# Designing a minibinder against a beta-lactamase hydrolase-like protein

The target was the beta-lactamase hydrolase-like protein phosphatase-like domain-containing protein from Alphaproteobacteria.

Target sequence: MWPFRRRGRPRLRKIDDRFSVTGQIHPEDLPAIAEAGFRVLVCFLCDGEERGQPDFATIAAEAARLGLTARHIPVAGLPTTSQVTAFRRTLAEAEGPVLGWCRSGARARALHAMSRRPAVPGRA

Starting binder: NVEGKRFRSEDEREEFIEGEIADEIFEYWQRMVLEEERVKEEMRTGAAKSERDVERRLRRVAEQMRVFRAILRAMEDGDLERARELLEEARRLM

Computed backbone of the complex, before any changes:
Amino acid sequence: MWPFRRRGRPRLRKIDDRFSVTGQIHPEDLPAIAEAGFRVLVCFLCDGEERGQPDFATIAAEAARLGLTARHIPVAGLPTTSQVTAFRRTLAEAEGPVLGWCRSGARARALHAMSRRPAVPGRA
Amino acid sequence: NVEGKRFRSEDEREEFIEGEIADEIFEYWQRMVLEEERVKEEMRTGAAKSERDVERRLRRVAEQMRVFRAILRAMEDGDLERARELLEEARRLM
Repeated sequence: MWPFRRRGRPRLRKIDDRFSVTGQIHPEDLPAIAEAGFRVLVCFLCDGEERGQPDFATIAAEAARLGLTARHIPVAGLPTTSQVTAFRRTLAEAEGPVLGWCRSGARARALHAMSRRPAVPGRA
Repeated sequence: NVEGKRFRSEDEREEFIEGEIADEIFEYWQRMVLEEERVKEEMRTGAAKSERDVERRLRRVAEQMRVFRAILRAMEDGDLERARELLEEARRLM
């Protein structure tokens, strides 16, 4: 059920009822991810960050085959306000738990914290 | 242990530290974004005190943004102690 406990695989970390994070996943992981109950996947990696990294399109194709939704919010360096807004909307619209990933999960977790509260309404 | 808390495993301790840093990163990022927006609005409306004041405030935002980037990089590298040290530095600049 959970392939992420095998040698060299990233750990799944549940952040709250709606969001979990992990490190790099591969197309072969998606059947187990679906069986664990995730319906929406969000990739925060830019394509080509590391050797052996599957392109987002490859993950998205396998997700589609399994009836899962895959979103790509590639974060290079600091998240932008629009990326935080896009992620917040993804969480709000998802009909089940969301799995986010980057290299180690830390980037995804930081972005989730940024998305938990609205930007301060400093409308001029 | 971290701040007197007791953990069942090293993984649990690391998750707690990451959560604390992530929560504070949001507040730090939000304050930087708001200040930058305020300065730009003051420039647009002619309310800015002076060019020197604008330059000083934007330079401060840029320096704080650099520290925020360093915190995120440290977290991605798994160096949570460095991420905490950088977060403390960011607090001093606020």

All structures and binding outcomes here were computed, not measured.

## Step 1: D11E

Binder D11, in helix 1, lay against target R11 and formed a salt bridge with it. With D11E applied, binding was predicted to persist unchanged.

E11 kept the salt bridge but not the packing, and binder D23 lost its bridge to target R116. Either acid seemed able to serve this arginine. The starting design remained the running best.

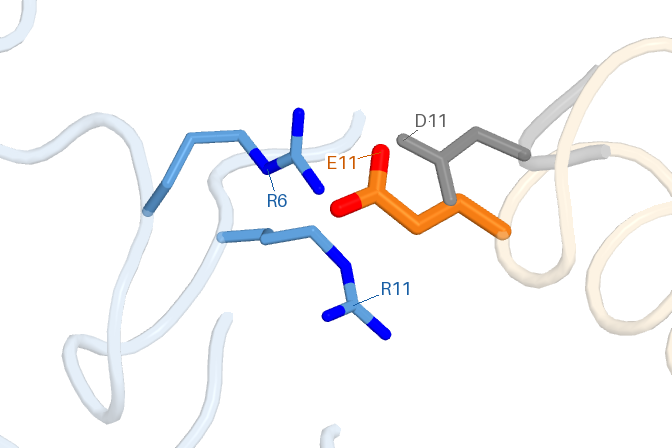
D11E near target R6 and R11, with the old side chain gray, the new one orange and target residues blue. Dashes in these pictures mark polar contacts in a single prediction; the discussion ignores those that don't recur across predictions.

## Step 2: E41Q

Binder E41, further along helix 1, had no lasting contact with the target. E41Q gave a binder predicted to be on par with the running best.

Q41 made no stable contact either, so removing this charge probably mattered little to the interface. The mutation was not kept.

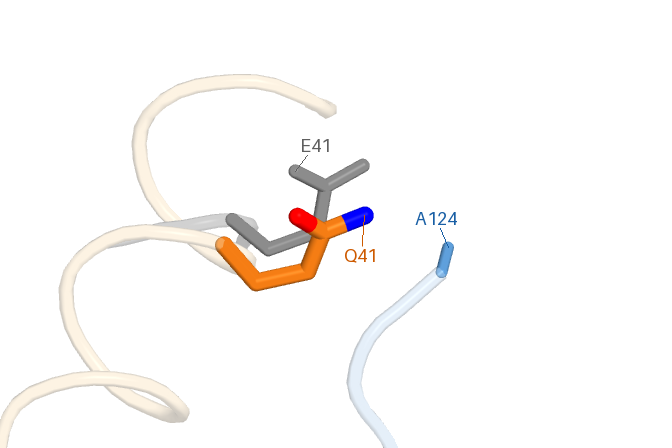
E41Q with target A124.

## Step 3: E15D

E15D shortened a helix 1 acid that bridged to target R11, rested on R13 and made a backbone hydrogen bond to R109. What followed was a predicted enhancement of binding, and this became the running best.

D15 gave up the hydrogen bond but formed salt bridges with both target R11 and R13, still resting on the latter. The shorter side chain probably placed its carboxylate where the arginines could share it.

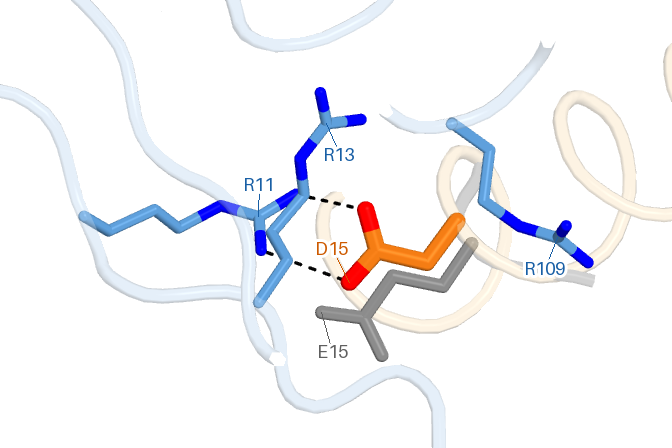
E15D with target R11, R13 and R109.

## Step 4: L72V

Binder L72, in helix 2, only grazed target G77, L78 and A110. When L72V was applied, binding was expected to weaken, so leucine stayed.

V72 sat against target R107, a contact that did not explain the decline. Valine is smaller and less suited to helices, and may have filled the space less well.

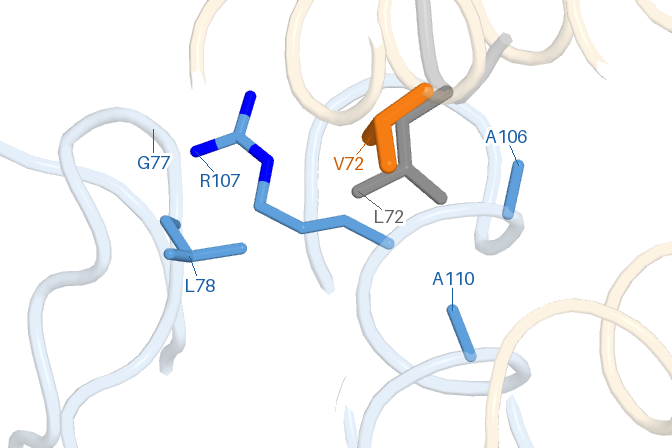
L72V among target G77, L78, A106, R107 and A110.

## Step 5: F68W

Binder F68, in helix 2, leaned on L78 in a target loop. F68W was modelled as a poorer binder than the running best and was dropped.

W68 still met target L78, while binder D15 gained a backbone hydrogen bond to target R109 and binder L72 reached target R107. These additions did not account for the result. Perhaps the larger ring was harder to accommodate.

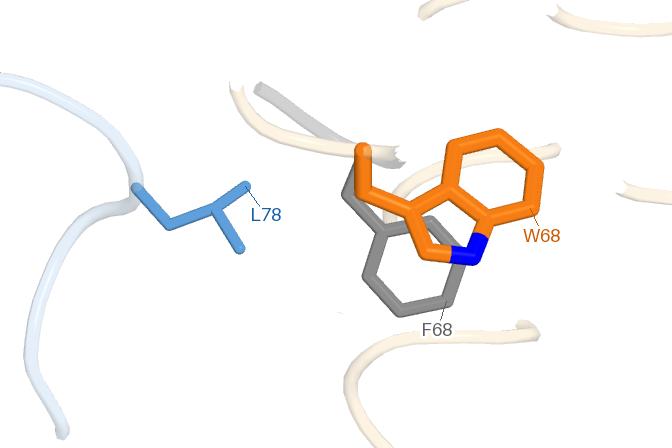
F68W beside target L78.

## Step 6: R69A

R69A removed a long, positive helix 2 side chain that lay against target G77. The predicted result was stronger binding, and the mutation joined E15D in the running best.

A69 kept the contact with target G77, and binder V33 now met target T81. Glycine has no side chain, so a small residue opposite it may have let the helix settle closer to the loop.

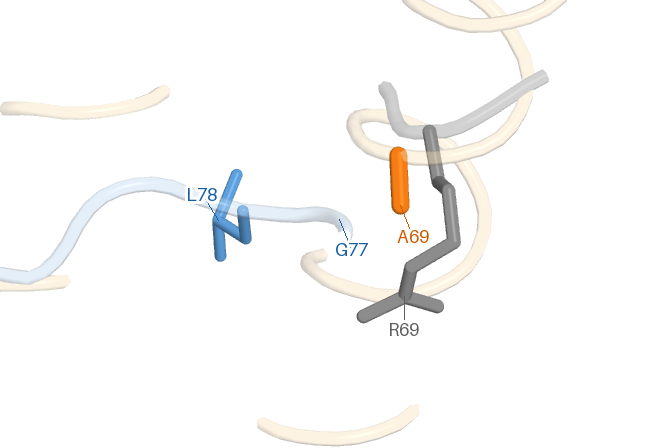
R69A facing target G77 and L78.

## Step 7: A69E

Binder A69 rested on target G77. With A69E in place, the hold on the target was predicted to weaken, and alanine was retained.

E69 touched the same glycine. Since arginine and glutamate both trailed alanine, the likely problem was a long, charged side chain of either sign.

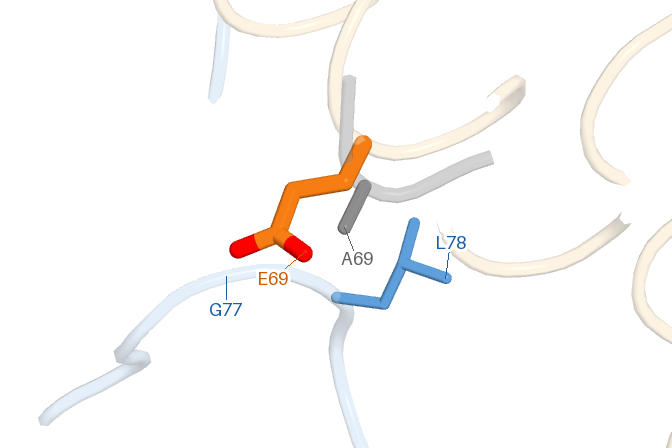
A69E facing target G77 and L78.

## Step 8: M75Y

Binder M75, in helix 2, sat against A106 in a target helix. M75Y was predicted to make a far poorer binder than the running best and was discarded.

The complex could not be modelled reliably, so there were no new contacts to interpret. One possibility was that a rigid aromatic ring could not fit where flexible methionine had.

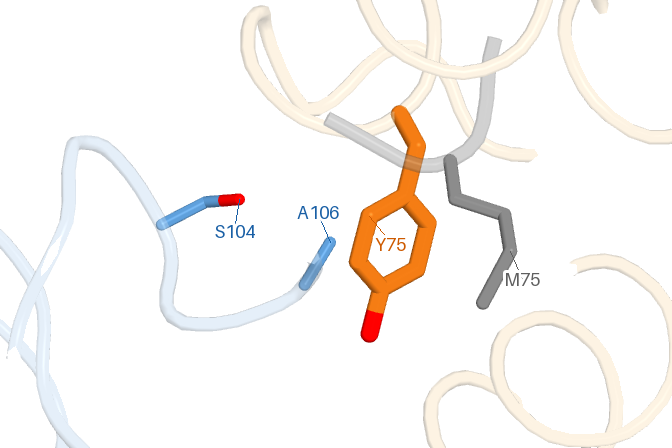
M75Y with target S104 and A106.

## Step 9: F26A

F26A took away a helix 1 ring that contacted target A113, M114 and R117. What followed was a large enhancement of predicted binding, and the mutation entered the running best.

A26 reached the same target residues with only a methyl group. Binder E27 also gained packing with target R117, binder V33 with target V120, and binder L72 with target R107. The ring had probably been propping the surfaces apart.

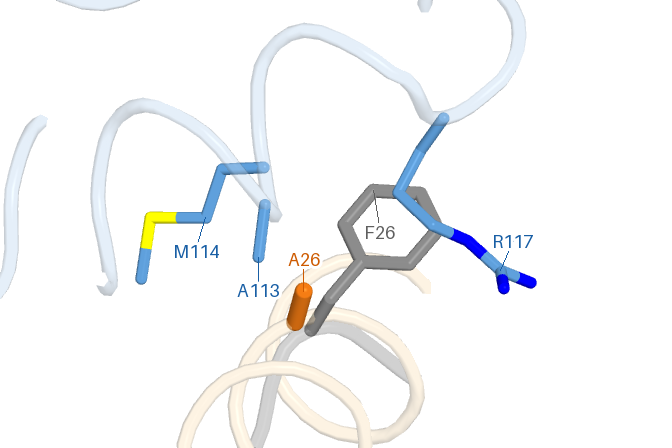
F26A with target A113, M114 and R117.

## Step 10: D11E

In the updated binder, D11 still touched target R11 and paired with its charge. When D11E was applied here, binding was expected to stay about the same.

E11 preserved both interactions. Binder E76 picked up target C102, while binder E18 lost its packing with target R109. The acid's length again appeared unimportant, and D11 stayed.

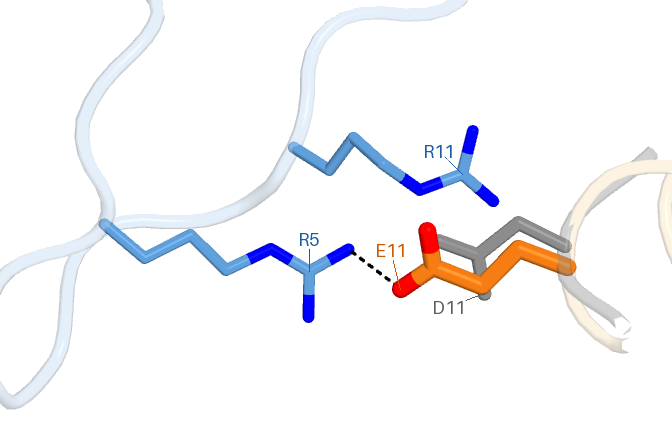
D11E near target R5 and R11.

## Step 11: V33E

Binder V33, in helix 1, nestled against target T81 and V120. V33E was computed to bind about as well as the running best and was not adopted.

E33 touched target T81 and R123, with a hydrogen bond to the former and a salt bridge to the latter. Binder E36 also bridged to target R123, and binder E37 met target V120. However, binder K40 came near the like-charged R123, binder E18 slipped off target R109, and binder W29 lost its hydrogen bond to the backbone of target P79. Gains and losses plausibly cancelled.

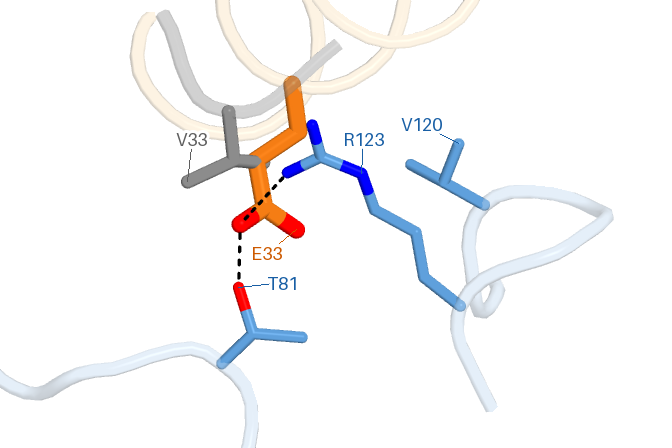
V33E with target T81, V120 and R123.

## Step 12: L34G

L34G removed a helix 1 side chain that covered target V120 and P121. The prediction was no net effect on binding, so L34 remained.

G34 had no persistent target contact, and binder V33 lost touch with target V120. Packing against this stretch of loop apparently contributed little.

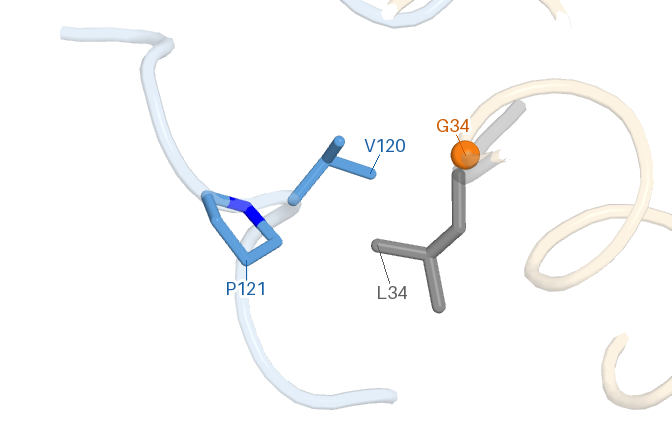
L34G beside target V120 and P121.

## Step 13: K5R

Binder K5 lay in a loop with no regular target contact. With K5R applied, predicted binding held steady.

R5 also stayed clear of the target, consistent with a harmless swap of positive residues outside the interface. The running best did not change.

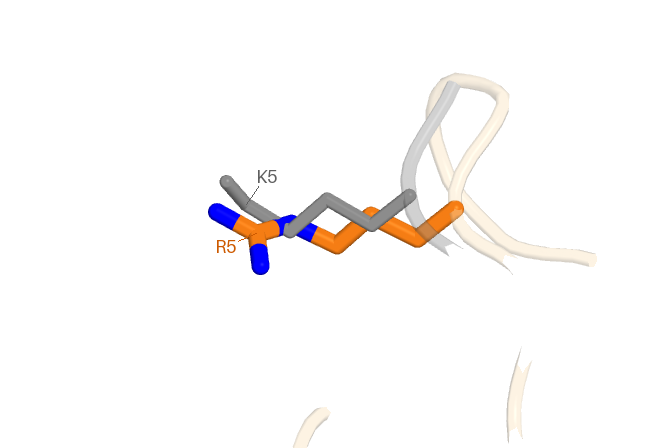
K5R, with no target residue close enough to show.

## Step 14: F68Q

Binder F68 still lay on target L78. F68Q yielded a binder modelled as level with the running best and was not carried forward.

Q68 maintained that contact. Taken with F68W, this suggested that the position needed no aromatic ring but had limited room.

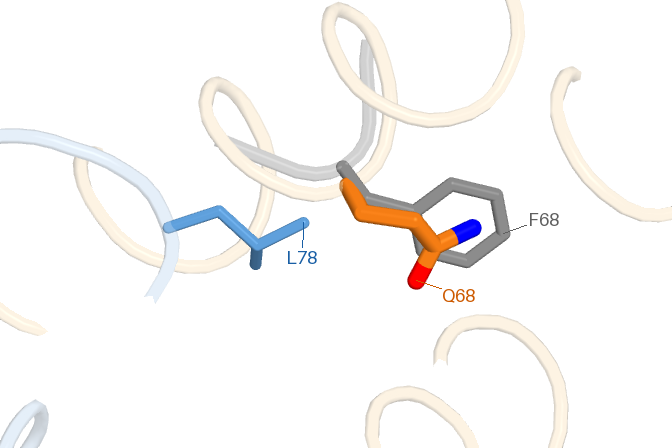
F68Q beside target L78.

## Step 15: L72I

L72I rearranged a binder side chain that by now pressed on target A106 and R107. No net change in binding was predicted, and leucine was kept.

I72 contacted target R107 and A110. Isoleucine branches like valine but matches leucine in size, so lost volume seemed the likelier cost of L72V, although that mutation was tried on an earlier design.

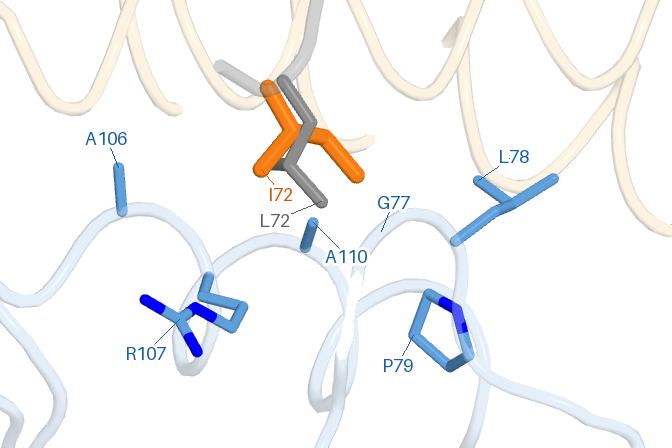
L72I among target G77, L78, P79, A106, R107 and A110.

## Step 16: A69G

Binder A69 remained against target G77. When A69G was applied, binding was expected to persist much as before, so alanine stayed.

G69 only brushed target L78. Smallness probably mattered more here than the methyl group's own contact.

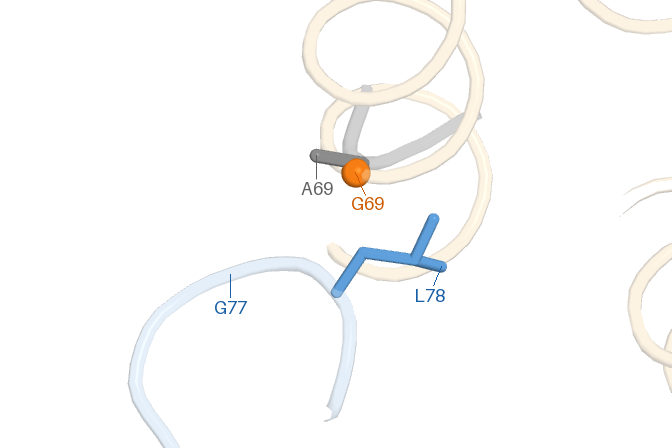
A69G facing target G77 and L78.

## The overall best design

The best design carried E15D+F26A+R69A. It was predicted to bind far better than the start, and its interface was modelled with confidence.

Final binder: NVEGKRFRSEDEREDFIEGEIADEIAEYWQRMVLEEERVKEEMRTGAAKSERDVERRLRRVAEQMRVFAAILRAMEDGDLERARELLEEARRLM

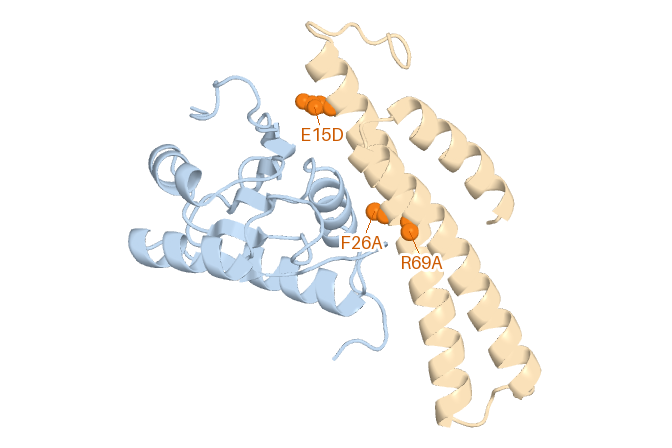
The whole final complex, with the target pale blue, the binder pale orange and side chains that differ from the start as orange spheres.

## What this target wants from a binder

The predictions favored acids facing the target's arginines. In the final model, binder D11, D15 and E18 served target R11 and R13, with aspartate preferred at position 15 and either acid accepted at 11. Binder D23, E76 and D77 paired with target R109, R107 and R103, respectively, while binder W29 lay across target T81, V84 and M114. Those four positions and E18 were never varied, so their importance was inferred from contacts alone.

Small side chains were favored where the surfaces appeared to meet closely: alanine at binder position 26, opposite target A113, M114 and R117, and alanine or glycine at 69, near target G77. Elsewhere on binder helix 2, the models suited phenylalanine or glutamine at 68, leucine or isoleucine at 72, and methionine at 75. The mutations tried at binder positions 5, 33, 34 and 41 made little difference.

The predictions argued against phenylalanine at binder position 26, tryptophan at 68, long charged residues at 69, valine at 72 and tyrosine at 75, with the rings at 26 and 75 costing the most.